Student: How does this minibinder sit on its target, the putative ribosomal N-acetyltransferase YdaF from Calidithermus roseus?

Target: MEVGGKAVGWIALLVDWQNQIAEIATWLGRPYWSSGVNREAKSLVLDYGFGSLNLQRIESITHVENIKAQRGLEKLGFVREGVLRRYRKVKGWHWDMVMYSLLPEEWWQRQGS

Starting binder: SRLRRRFRRVVRQNRRVQRRLGITPESRSPRRGRYPVLAIPLSALDEDLSDAEIEAAIAEILEN

The two are predicted to dock like this:
């Protein structure tokens, strides 16, 4: 959906209630690629997920070649766990993805330090 | 801050729309057991969006 020249982009928190874990997922239109709004919005989602939803782990998965996304996650304090081979199918191709994760105590320590 | 206040507003809006759609915290997705508790268009942090616009964002996330 596009609204009056404003880029279509979103942040989602996809929760597995049984295990109290979630994935933070983003899709950014071009105007938001370099925007500080993306980082600040992710921080608010993390505050919400760990604080209000009491999640025990939040993960993010990105393409192995998407170095900018990987650096952004690392700046937020996410820990690289490894490569998930052929994890996502896109238009008939299976892409290798990188798994990043963040635990609540790591987030709170980063916010309180 | 203004961003934090707007974030809280859109979170409440998101919950209301999801409730209307029958998406609940106790529901499980057959595919991965995960549900979009938040589905926030980034433009919602700059301006108010209608419930229909939030619903469209949720639908897009569920399809991707």

Tutor: Every structure and binding effect here is computed rather than measured. The binder's strand pairs with a target strand, with backbone hydrogen bonds from Y35 to target V15, V37 and L38 to target L13, and I40 to target I11. L42, in the second helix, adds one to target G9.

The binder's first helix lays L3, R4, F7 and V11 along the target helix bearing E40, L44, V45 and Y48. Binder P25 meets target W17, binder I61 meets target W10, and binder R34 forms salt bridges. Each variant is compared with the reference, the best design so far.

Student: Do the binder mutations R34V and E60D weaken or strengthen its grip?

Tutor: Neither, the predicted grip is essentially unchanged, and the reference stays. Valine gives up the salt bridges to target E23 and E59 but still rests against L14 and D16, while binder Y35 gains contact with target W17. Binder residue 60 remains peripheral. The bridges may be worth little because water competes for the charges.

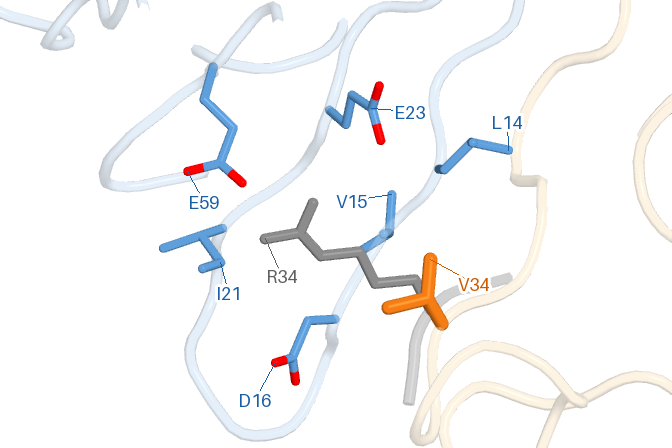
R34V is shown with the old side chain in gray, the new one in orange, and target residues including L14, D16, E23 and E59 in blue. The close-ups each come from a single predicted structure, whose polar contacts are dashed; the discussion ignores those that don't recur across predictions.

Student: Are G33N and S43E gain-of-affinity mutations?

Tutor: No, predicted affinity is about the same, so neither is kept. Binder residue 33 only grazes target V15 and D16, before and after. E43 brushes target Y32, as serine does, and also A7. Such light contacts probably contribute little.

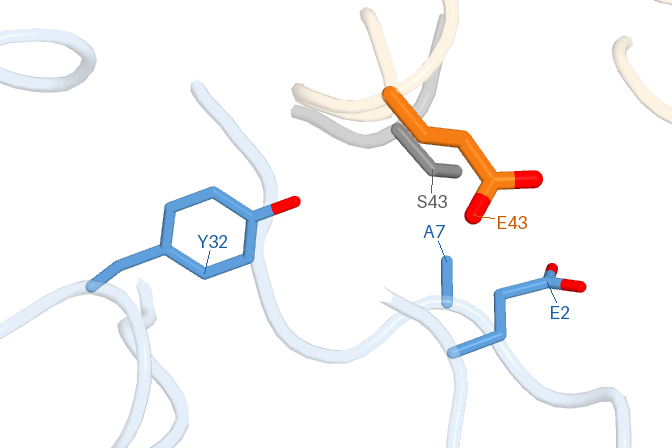
S43E is shown with target E2, A7 and Y32.

Student: How do R28Y and L38E alter recognition of the target?

Tutor: Predicted recognition worsens, and both are dropped. In the reference, R28 hardly reaches target Q18, whereas L38 lies against target V45 and Y48. The variant cannot be placed reliably, so its contacts are unknown. A charge on that hydrophobic surface is a plausible cause, though R28Y could contribute.

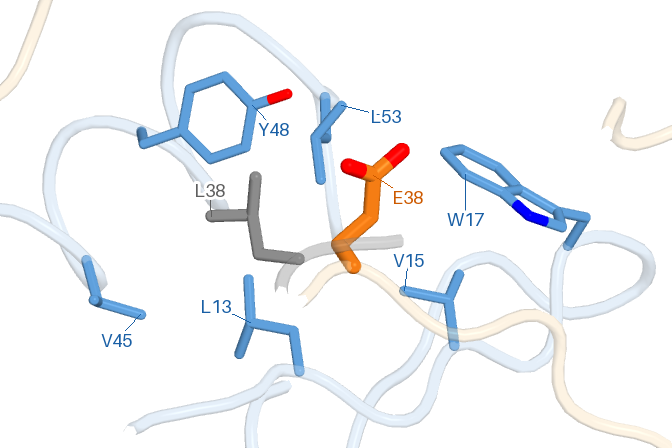
L38E is shown with target residues including L13, V45 and Y48.

Student: What's the verdict on I40V with E47Y?

Tutor: Neutral, with modelled binding unchanged and the reference retained. V40 keeps the hydrogen bond to target I11, which uses only the backbone. Y47 loses a faint contact with target K6, and binder R32 gains a hydrogen bond to target Y87.

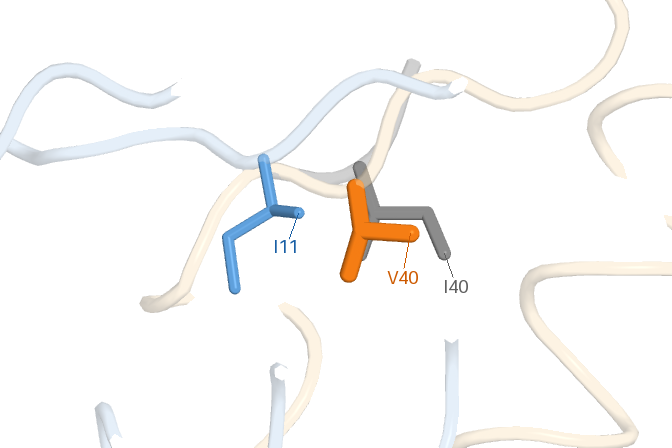
I40V is shown with target I11.

Student: Do F7L, R32Q and Y35K loosen or tighten the grip?

Tutor: They are predicted to loosen it greatly and are discarded. No dependable structure emerges. In the reference, F7 covers target L44, V45 and Y48, Y35 pairs with target V15, and R32 has no stable partner. Removing two aromatic rings may undermine both helix packing and the strand, but the effects cannot be separated.

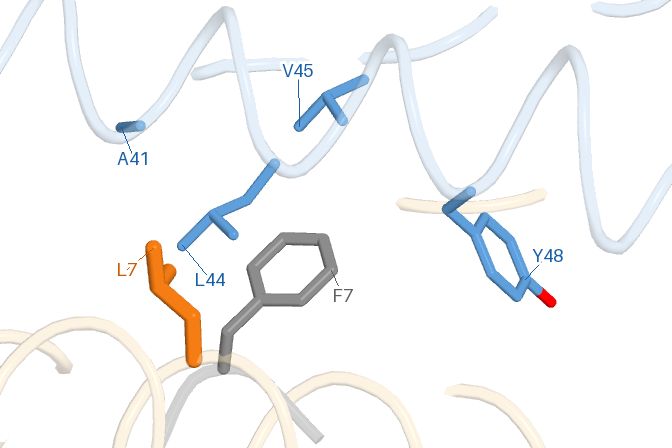
F7L is shown with target A41, L44, V45 and Y48.

Student: Is there an affinity gain from Y35R and E53M?

Tutor: No, computed affinity falls, so the reference stands. R35 preserves the backbone bond to target V15, and binder residue 53 makes no lasting contact in either form. However, binder L38 loses its packing against target V45. Both variants with a positive side chain at position 35 fare worse, suggesting that tyrosine suits it better, although neither isolates that mutation.

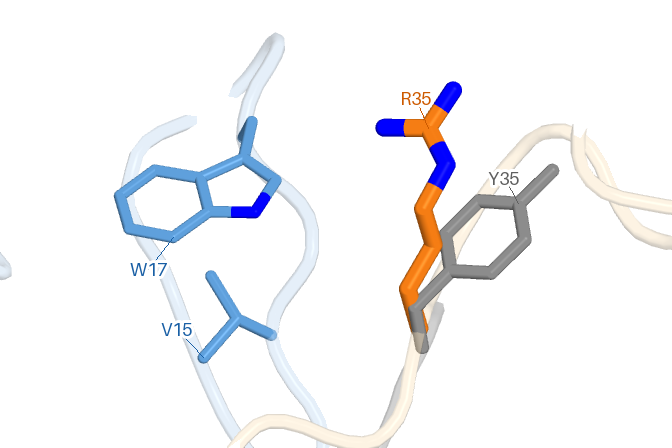
Y35R is shown with target V15 and W17.

Student: What do G33H and E47Y do to recognition?

Tutor: Predicted recognition is unchanged, and neither carries forward. H33 skims target V15, where glycine skims V15 and D16, and Y47 again gives up the slight contact with target K6. Neither ring finds a surface to settle on.

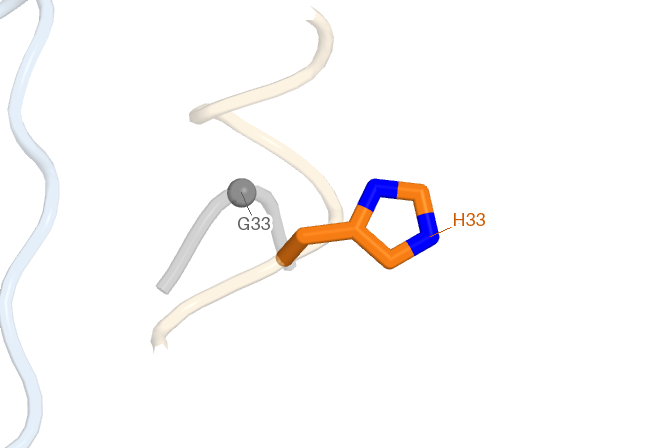
G33H is shown with no target residue near enough to draw.

Student: What's the verdict on L3F, L38E and L45T?

Tutor: Unfavourable, with weaker predicted binding, so all are dropped. In the reference, L3 rests on target E40 and L44, L38 on target V45 and Y48, and L45 lightly meets target V37 and A41. The new arrangement is too uncertain to read. A second setback involving L38E supports keeping that position hydrophobic, without clearing the other mutations.

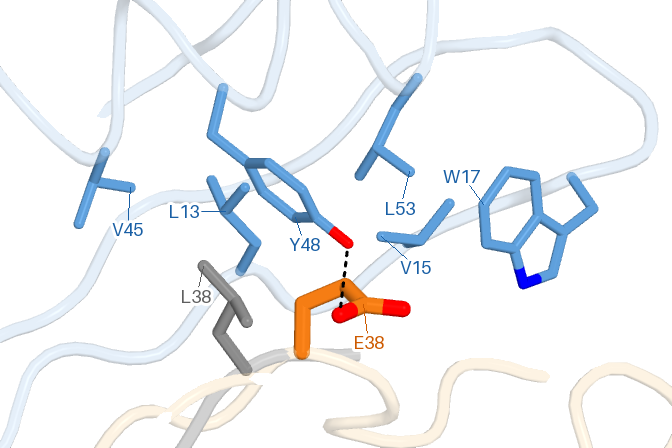
L38E is shown amid target L13, V15, W17, V45, Y48 and L53.

Student: Is the grip weaker or stronger with L42F and I61D?

Tutor: Weaker in the prediction, and the reference holds. L42 normally nestles against target G9, I11, L28 and Y32, and I61 against target W10. Phenylalanine might crowd its site, and aspartate is a poor hydrophobic partner for tryptophan. With no trustworthy structure for the variant, either explanation remains possible.

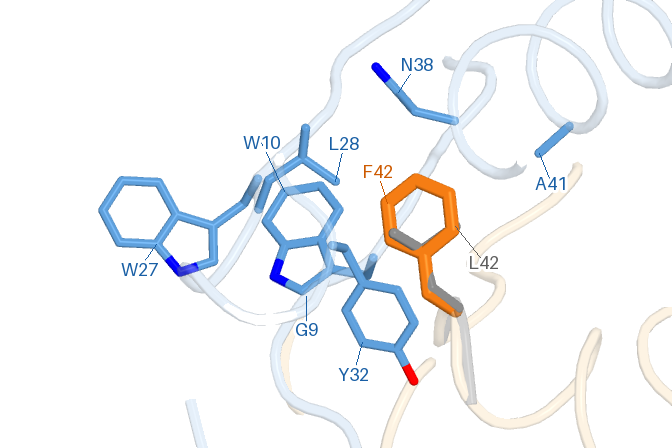
L42F is shown with target residues including G9, W10, L28 and Y32.

Student: Do P25Q and E53D raise affinity?

Tutor: No, expected affinity stays level, and they are not kept. Q25 loses proline's packing and backbone hydrogen bond with target W17, while binder residue 53 stays disengaged. Binder Y35 now meets target W17 and binder L45 settles on target A41, which may compensate.

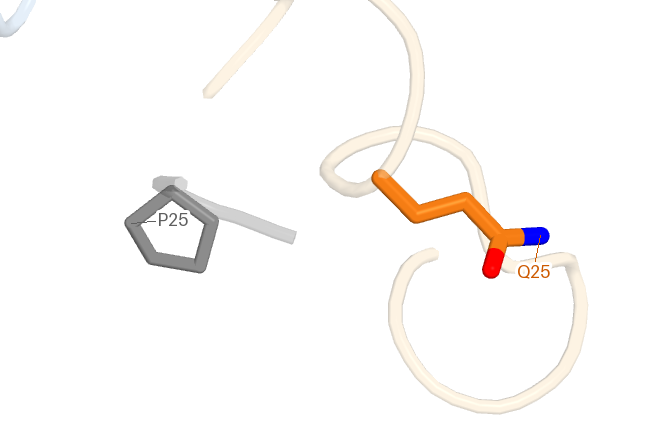
P25Q is shown with the old binder overlaid on the new pose and no target residue close enough to draw.

Student: How does recognition respond to E47Q and E53M?

Tutor: Modelled recognition is unchanged, as is the reference. Q47 loses the glancing contact with target K6, and M53, like glutamate, has no consistent partner. Tolerance of E53M here points to Y35R as the likelier cause of their earlier joint setback.

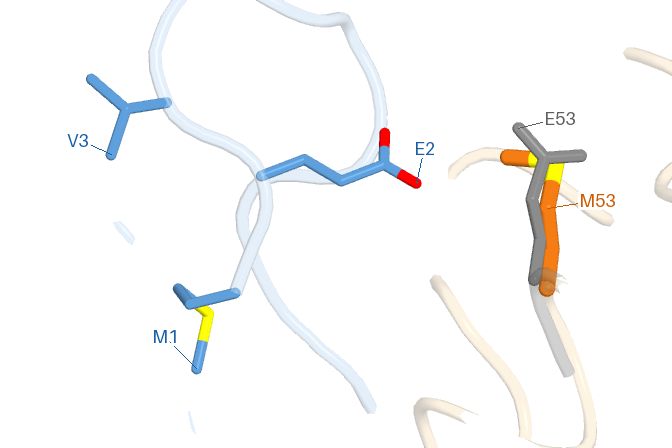
E53M is shown with target M1, E2 and V3.

Student: What's the verdict on T24V and R32F?

Tutor: Neutral. Predicted binding is similar, and neither is adopted. These loop positions have no firm hold on the target before or after. Elsewhere, binder L45 and E60 gain packing on target A41 and W10 respectively, while binder L42 loses it on target Y32.

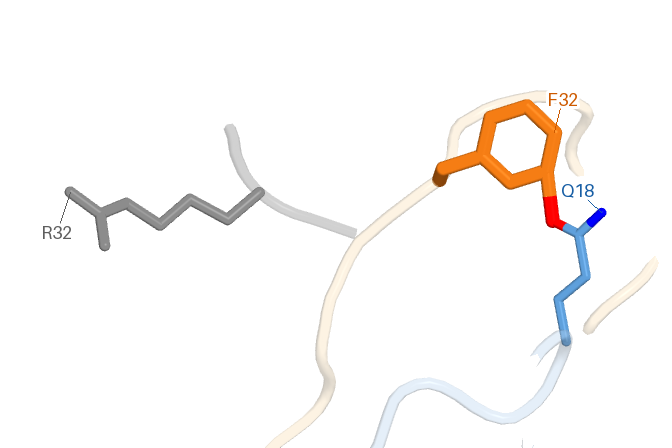
R32F is shown with target Q18, with the old binder overlaid on the new pose.

Student: Do P25R and D46E weaken or strengthen the grip?

Tutor: They strengthen the predicted grip, and this variant becomes the reference. R25 lacks proline's backbone bond but still lies against target W17. Arginine's long chain and flat, charged tip suit an aromatic ring, perhaps explaining why it keeps a contact that glutamine loses.

The longer E46 brushes target V37 as well as Y32. Binder L45 gains packing on target A41, and binder L38 loses it on target V45. Neither mutation can be credited alone.

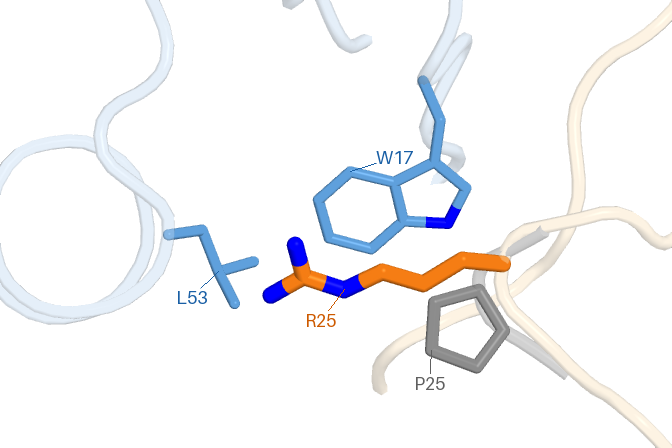
P25R is shown with target W17 and L53.

Student: Does adding V11F and Q18R bring a gain in affinity?

Tutor: Yes, predicted affinity improves, and both join the reference. F11 contacts target Y48, as valine does, and binder residue 18 has no regular partner either way. Binder E46 now rests on target V37, but binder F7 and L38 lose their packing on target Y48, and L38 also on target L13. The larger ring may displace its neighbours, and the contacts do not clearly explain the gain.

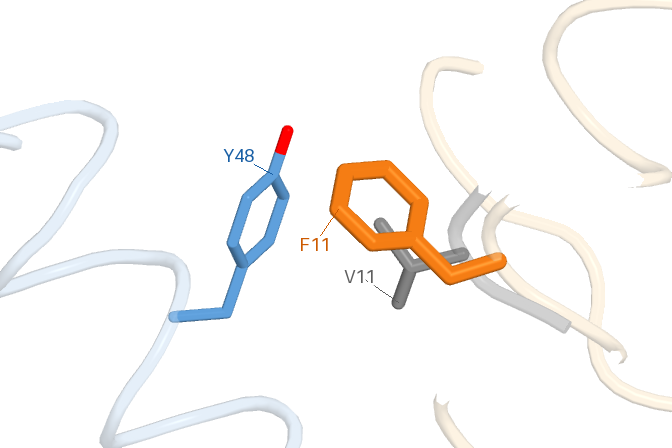
V11F is shown with target Y48.

Student: How do P36I and S43A affect recognition?

Tutor: Computed recognition stays much the same, so both are left out. I36 sits against target L14, which proline only grazes, and binder residue 43 still just reaches target Y32. An added contact need not make a better design.

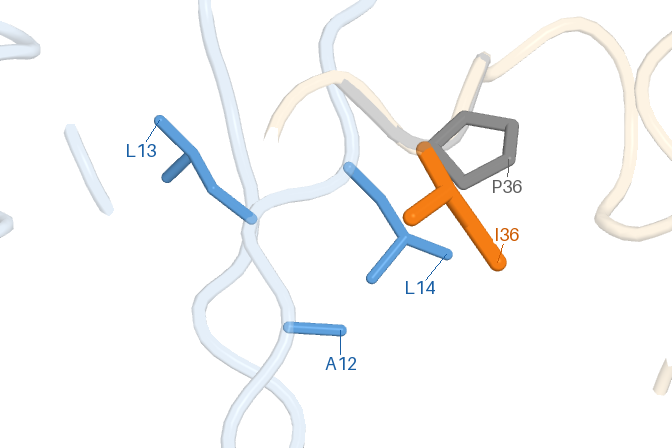
P36I is shown with target A12, L13 and L14.

Student: What's the verdict on L3I, F11V and E47Q?

Tutor: Favourable: predicted binding improves, making this the reference. I3 keeps target E40 and trades target L44 for V37. The restored V11 still meets target Y48, and binder L38 regains its packing on target L13 and Y48, possibly because valine leaves more room. Q47 loses the faint contact with target K6. Reversing V11F while keeping R18 casts doubt on whether the ring drives the previous gain, though no mutation is isolated.

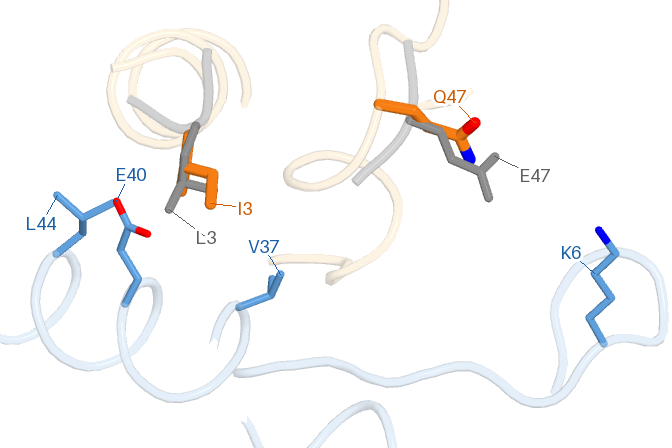
L3I and E47Q are shown with target K6, V37, E40 and L44.

Student: Which design is best overall?

Tutor: That last variant, which carries L3I, Q18R, P25R, D46E and E47Q. It is predicted to bind far better than the start, with a confidently modelled interface.

Final binder: SRIRRRFRRVVRQNRRVRRRLGITRESRSPRRGRYPVLAIPLSALEQDLSDAEIEAAIAEILEN

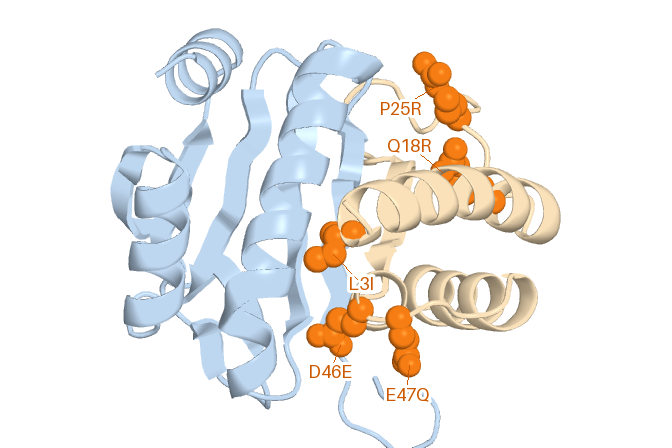
The whole final complex is shown with the target in pale blue, the binder in pale orange, and side chains that differ from the start as orange spheres.

Student: What does this target want from a binder?

Tutor: The predictions favour backbone pairing through binder Y35, V37, L38, I40 and L42, surrounded by hydrophobic packing. Against the target helix, that means aromatic F7 and aliphatic I3, V11, L38 and L45, flanked by the long side chains of R4 and E46. Target W17 is well served by binder R25, Y35 and V37, and target W10 by binder I61. Binder positions 33, 43 and 47 tolerate change, and the R34 salt bridges appear dispensable.

The predictions argue against charges at binder positions 35, 38 and 61, a smaller residue at 7, or a bulkier one at 42. Each warning is an inference, since those mutations always come with others.